Client: What is the target, and where does the binder sit on it?

Consultant: It is an FBA_2 domain-containing protein from Caenorhabditis tropicalis, possibly just one domain of it.

Target sequence: MSIHNLMEVDCGLLFIAKSRLTNEDVNLFLNQWMNGGNPKLRRLYLRLKHFILGTILNGIEGIWRDDHDWITYTSFDNLKCQFNSSFEIRRNDGTIASIVSTGRFEQQDFSVYIWPDYKGVPYPLNTNDYE

The site spans helical residues N5, L6 and E8, strand residues L13 to K18, F76 and L79, and loop residues including M1, V9, C11, S19, R20 and D77.

Client: My starting design is a 94-residue minibinder: KKVYLFVSKNLKSSDYKKSLKLAIKLYGVSESDIEIVSELDEIKGDIFIVAYSVDEDDPDDGVTLEEFYEDLDIIEETNPNSEVVAIPYGLKSN

Folding the sequences together gives this model.
Amino acid sequence: MSIHNLMEVDCGLLFIAKSRLTNEDVNLFLNQWMNGGNPKLRRLYLRLKHFILGTILNGIEGIWRDDHDWITYTSFDNLKCQFNSSFEIRRNDGTIASIVSTGRFEQQDFSVYIWPDYKGVPYPLNTNDYE
Amino acid sequence: KKVYLFVSKNLKSSDYKKSLKLAIKLYGVSESDIEIVSELDEIKGDIFIVAYSVDEDDPDDGVTLEEFYEDLDIIEETNPNSEVVAIPYGLKSN
């Protein structure tokens, strides 16, 4: 698939377990999302073979969250996805997404959790960062 | 290019149609380029779309999320150069 085809899909949940998408493609996708693209998207999972976080986040303004408390995102069918480290970005309408990566530097699971979660729970805001 | 659409047991007709439309859109193919399969054994291919009916409340009627992820890992091991896109559906979701 091309990144342009991915930008045209209108789904809430997508798991790309393996693809030829590049780090530059993911950067383009995130920029499009921040500008109003993929408006029904709730969760994206993407596995990258050659993960380069600096390329993915290049030119993207956001906040690193290294909380000691676990954040829980409840996905479809009550699956609980938990993380304590994320990069927070904002869409142009104020919608918050948490970017979470796990695994080794060469092979990493890359997830985008778009708030509110599937149960309607909003992102647990740090009041100091938004006041 | 040939696209394999793997369809789990008990997938709803509406979810099957959504998965077919997604495959067409993601890969720019027609329905004739898509082969629907219900078993992953012995299949070698370049593009897999995996549509699962997930039921954590009654795993006898659908697959668990653990089984879903296990099958994705099997495809990666058996088809290391393939693209794999997965779509979990809930039996009672949507």

Consultant: The structures and outcomes here are all predictions, with no measured affinities behind them. Each variant is compared with the reference, meaning the best design so far.

Client: What does Y69R do, in the binder's second helix?

Consultant: It ranks about level with the starting design. Tyrosine rests against target F15, whereas arginine finds no steady partner, and binder E56 loses its backbone hydrogen bond to target D77. The aromatic contact appears dispensable.

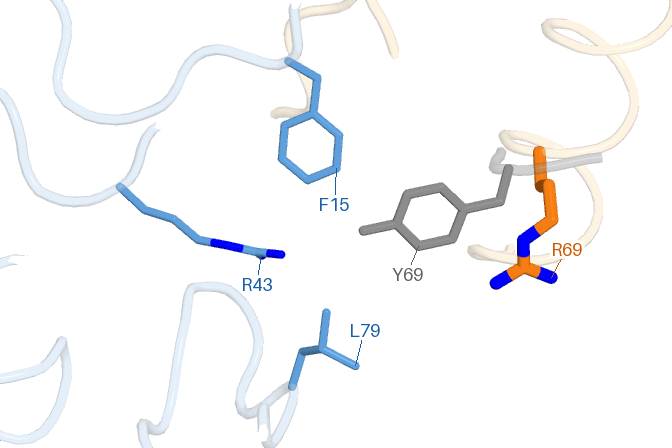
Y69R near target F15, R43 and L79, with the old side chain gray, the new one orange and target residues blue. Throughout, dashed lines are the polar contacts of just the one model drawn; a bond that most other predictions lack is treated as absent in the text.

Client: And V84R, in the binder's fourth strand?

Consultant: That ranks lower. Valine packs against target A17 and K18 and shares backbone hydrogen bonds with both. Arginine keeps only the A17 contacts, and binder P80 also loses its bond to K18. A long, positive side chain may fit poorly beside that lysine.

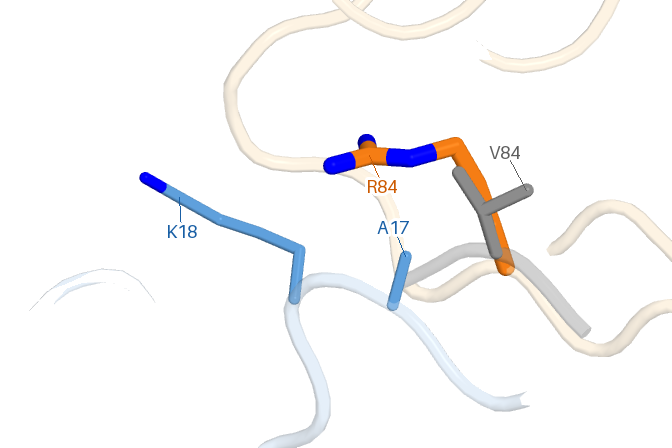
V84R beside target A17 and K18.

Client: What about E83R, next door?

Consultant: It comes out far behind in the prediction. The glutamate hydrogen-bonds to the backbone of target M1 and R20 and lies against S19 and R20. With arginine, no reliable binding arrangement emerges. Reversing the charge probably removes a hydrogen-bond acceptor and adds repulsion.

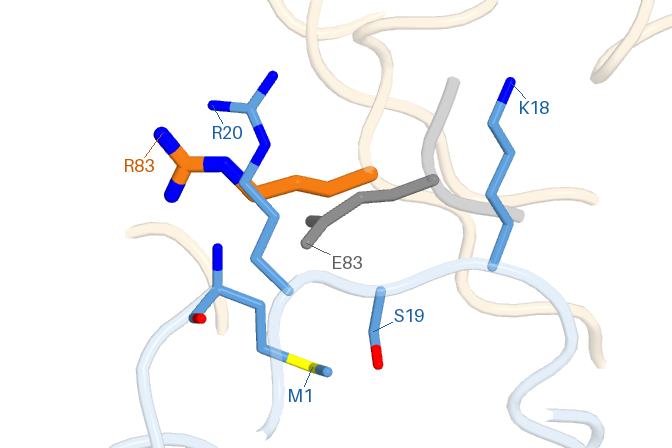
E83R with target M1, K18, S19 and R20.

Client: How does V85W fare, on the same strand?

Consultant: The predicted effect is strongly negative. Valine sits against target L14, but with tryptophan the binder cannot be placed with confidence. The large ring likely needs more room than this hydrophobic spot offers.

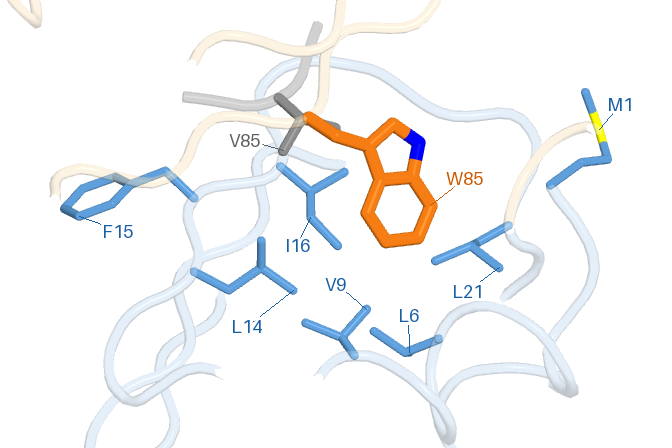
V85W among target M1, L6, V9, L14, F15, I16 and L21.

Client: What happens with Y69E?

Consultant: It comes out ahead in the prediction and becomes the reference. Like arginine, glutamate gives up the contact with target F15 without gaining a steady partner, and binder E76 loses its salt bridge to target R47. Those losses don't explain the gain, though a negative charge might suit the neighborhood of target R43.

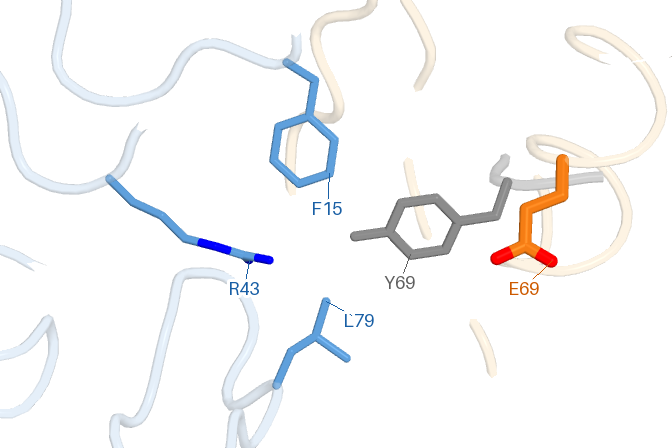
Y69E near target F15, R43 and L79.

Client: With E69 in place, what does Y27M do in the first helix?

Consultant: It is expected to reduce affinity. Methionine still meets target M1, as tyrosine does, but the packing elsewhere changes: binder Y52 picks up target F76 while binder P88 loses it. The rigid ring may seat the helix better than a flexible chain.

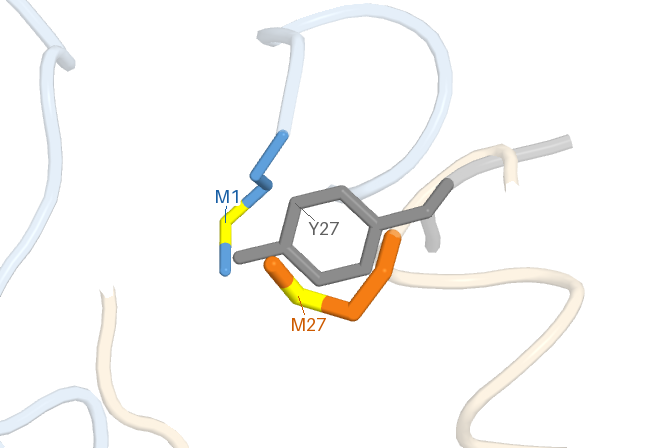
Y27M beside target M1.

Client: And P88A, in the fourth strand?

Consultant: It ranks much lower. Proline nestles against target L13, F15 and F76. Alanine keeps only L13, adding a backbone hydrogen bond there, and the binder shifts, with its E83 losing contact with target M1 and R20. The proline ring seems to fill a hydrophobic patch that a methyl group cannot.

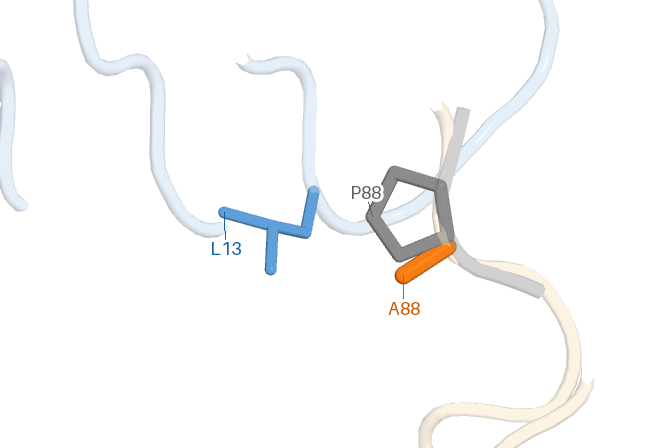
P88A by target L13, with the old binder laid onto the new pose.

Client: What is the prediction for E83S?

Consultant: A large negative effect. In this reference, glutamate bonds to the backbone of target M1, packs against S19 and R20, and forms a salt bridge with R20. Serine yields no dependable complex, presumably because it lacks both the reach and the charge.

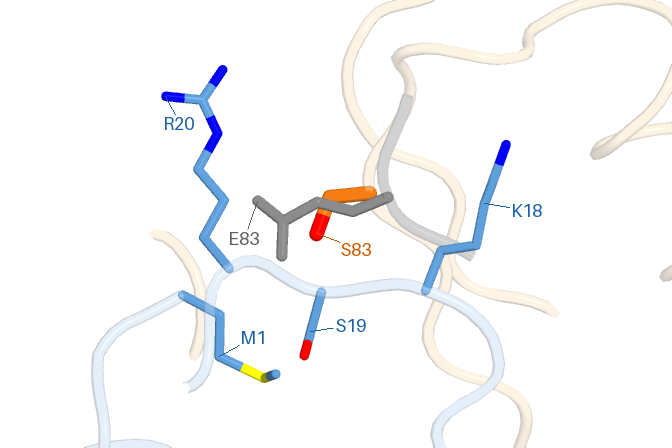
E83S with target M1, K18, S19 and R20.

Client: And E83R, now in the E69 background?

Consultant: It again falls far behind in the prediction. A positive group replaces the partner of target R20 and the M1 backbone, and the binding arrangement becomes uncertain. Length alone apparently cannot substitute for the carboxylate.

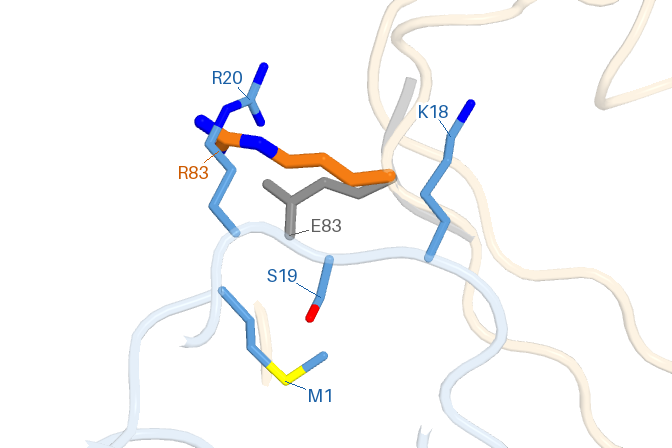
E83R with target M1, K18, S19 and R20, the variant laid onto the earlier design's pose.

Client: How does Y27I compare?

Consultant: It ranks below the reference. Where tyrosine packs against target M1, isoleucine only grazes M1 and N5. The binder shifts, and its P88 again loses target F76. Together with methionine, this suggests that hydrophobicity is insufficient here and tyrosine's shape matters.

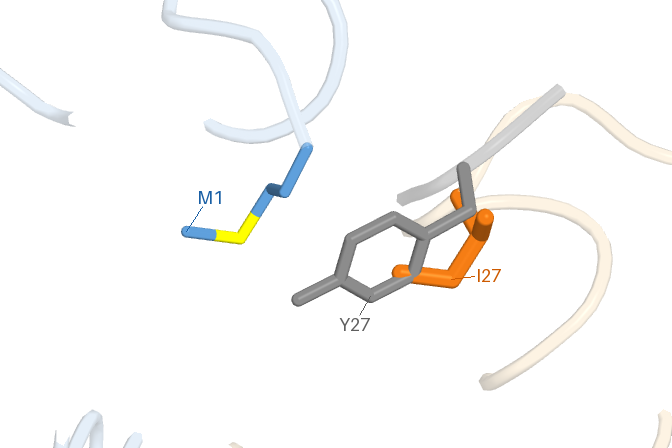
Y27I beside target M1.

Client: What about S93R, in the binder's tail?

Consultant: The predicted effect is negative. Neither serine nor arginine holds a steady contact with the target, so the contacts offer no explanation. Having target D77 in the vicinity does not produce a salt bridge.

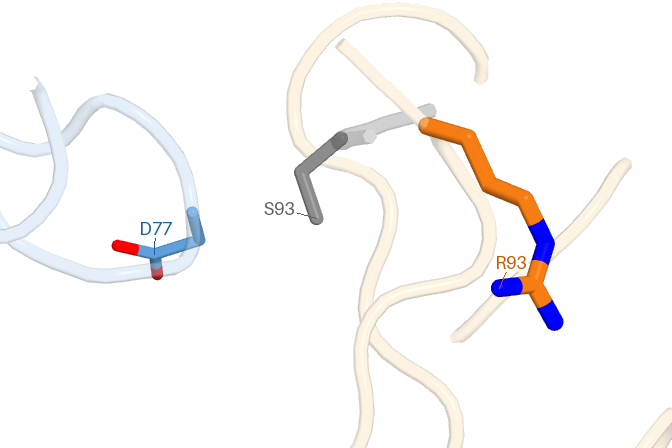
S93R with target D77.

Client: And L91A, in the same tail?

Consultant: It is expected to enhance affinity, so it joins E69 in the reference. Leucine only brushes target D77, and alanine makes no lasting contact, while binder V85 gains packing against target I16. Trimming a poorly used hydrophobic side chain may let the strand settle, but that link is tentative.

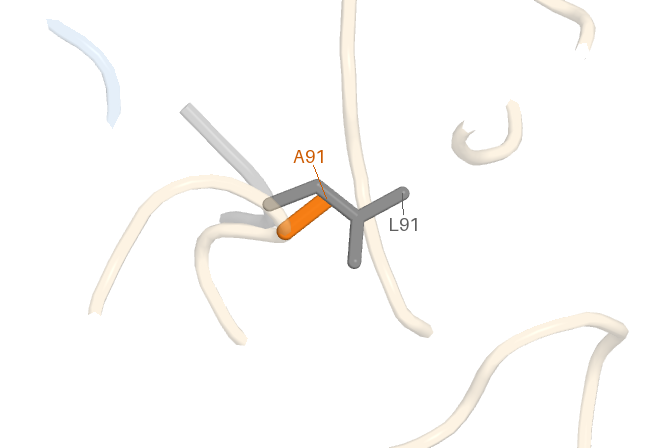
L91A, with no target residue close enough to be drawn.

Client: What does V54L do, in the third strand?

Consultant: It comes out behind in the prediction. Both residues pack against target F76, so the contacts leave the difference unexplained. Valine's compact, branched shape may simply suit a strand better.

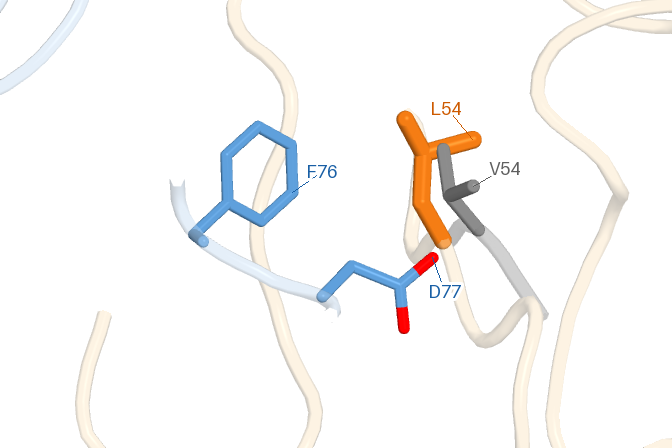
V54L beside target F76 and D77.

Client: How about E83G?

Consultant: It is expected to reduce affinity sharply. Glycine removes the side chain that bonds to the target's M1 backbone and rests on S19 and R20, and no trustworthy placement remains. With serine and arginine faring similarly, losing the glutamate itself looks like the common cause.

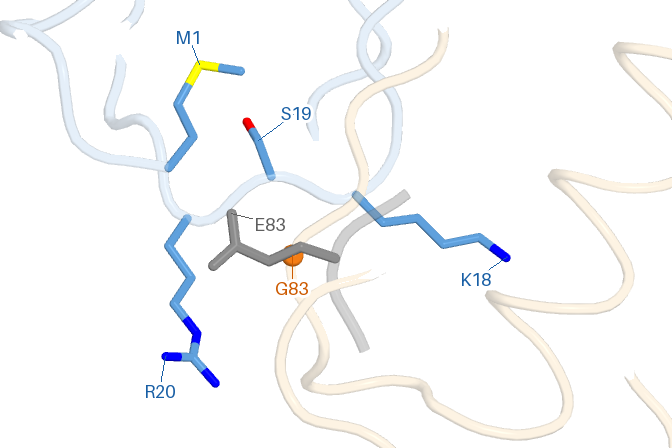
E83G with target M1, K18, S19 and R20.

Client: And K25E, in the first helix?

Consultant: The ranking is essentially unchanged, so lysine stays. It lies against target E8 and V9, whereas the glutamate variant has a backbone hydrogen bond to target N5 instead. The position seems to tolerate either charge.

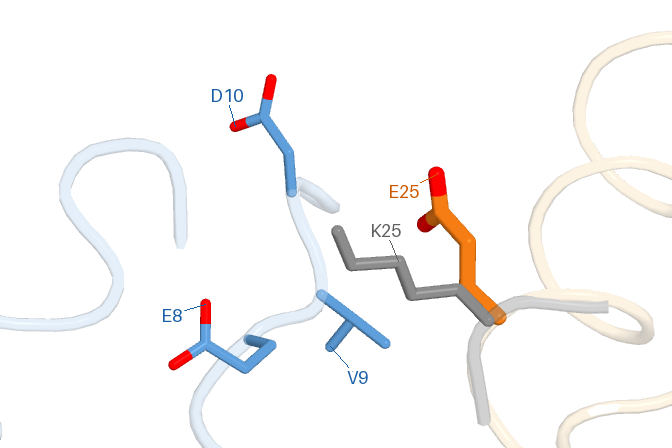
K25E near target E8, V9 and D10.

Client: What happens with N79F, in the loop before the fourth strand?

Consultant: It ranks far lower. With asparagine, this position makes a backbone hydrogen bond to target K18. Phenylalanine hardly reaches K18, and binder V85 loses target I16. Asparagine often supports turns, so a bulky ring may distort the loop leading into the strand.

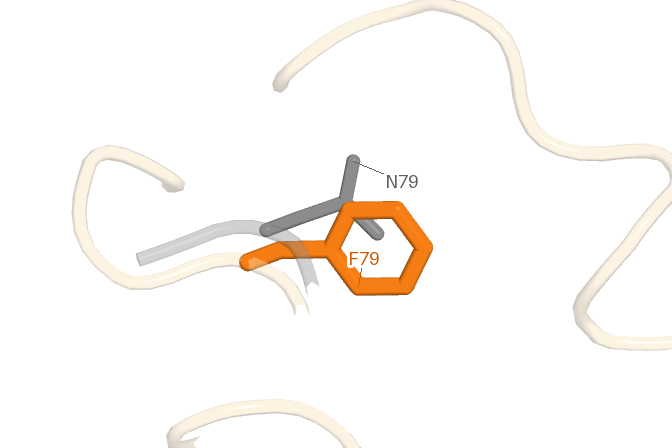
N79F, with no target residue close enough to be drawn.

Client: How does V84N do?

Consultant: The predicted effect is negative and large. The backbone bonds to target A17 and K18 survive, but packing against A17 goes, the binder shifts, and its V85 loses target L14. Asparagine and arginine are both more polar than valine and less inclined to form strands, which may explain why both rank lower.

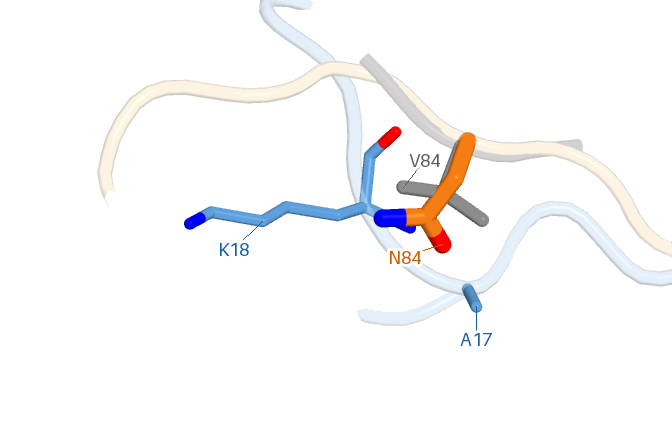
V84N beside target A17 and K18.

Client: What about L22I, in the first helix?

Consultant: It ranks higher and becomes the reference. Isoleucine packs against target V9 and C11, just as leucine does. Binder K25 gains a salt bridge to target E8, while binder V85 loses target L14. The different branching may adjust how the helix sits, though the salt bridge is a doubtful explanation given that K25E ranks level.

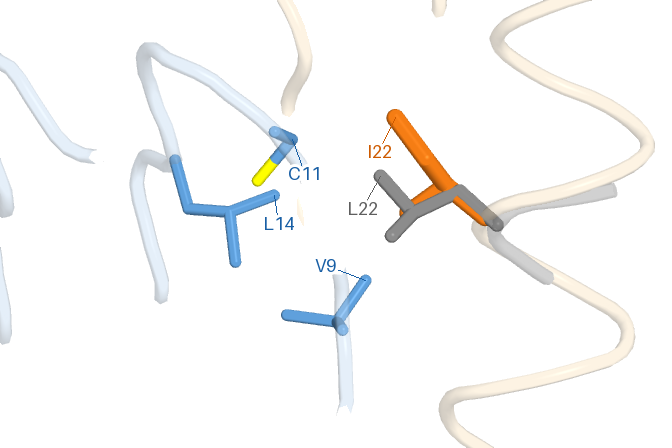
L22I near target V9, C11 and L14.

Client: Which design is best overall?

Consultant: The one carrying the replacements Y69E, L91A and L22I. It ranks far above the start, and its interface is predicted with confidence.

Final sequence: KKVYLFVSKNLKSSDYKKSLKIAIKLYGVSESDIEIVSELDEIKGDIFIVAYSVDEDDPDDGVTLEEFEEDLDIIEETNPNSEVVAIPYGAKSN

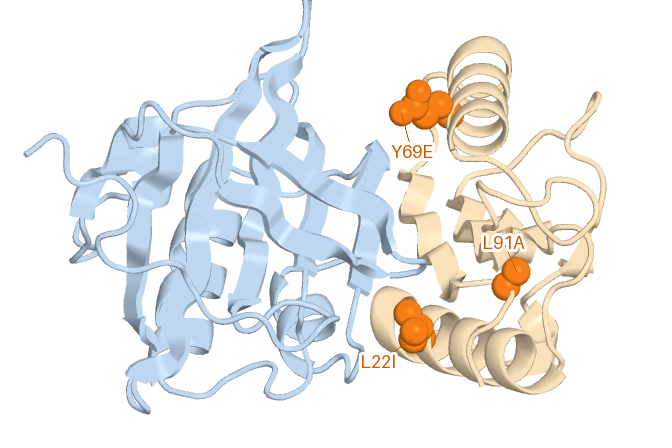
The final complex, with the target pale blue, the binder pale orange and side chains that differ from the start as orange spheres.

Client: So what does this target want from a binder?

Consultant: The predictions favor a strand paired with the target's own, through backbone bonds from binder V84 and A86 to target F15, A17 and K18. Along it they favor glutamate at 83, reaching the target's M1 backbone, compact valines at 84 and 85, and proline at 88 against target L13, F15 and F76. Asparagine at 79 suits the loop leading in.

On the flanks, they prefer isoleucine at binder position 22 against target V9 and C11, tyrosine at 27 against M1, and valine at 54 against F76. Glutamate at 69 and alanine at 91 are favored despite making no steady contact, so more contacts need not mean a higher rank.

The predictions argue most strongly against losing the carboxylate at 83, adding a bulky ring at 79 or 85, putting asparagine at 84, or shrinking the proline at 88. Arginine at 84 or 93 is also disfavored.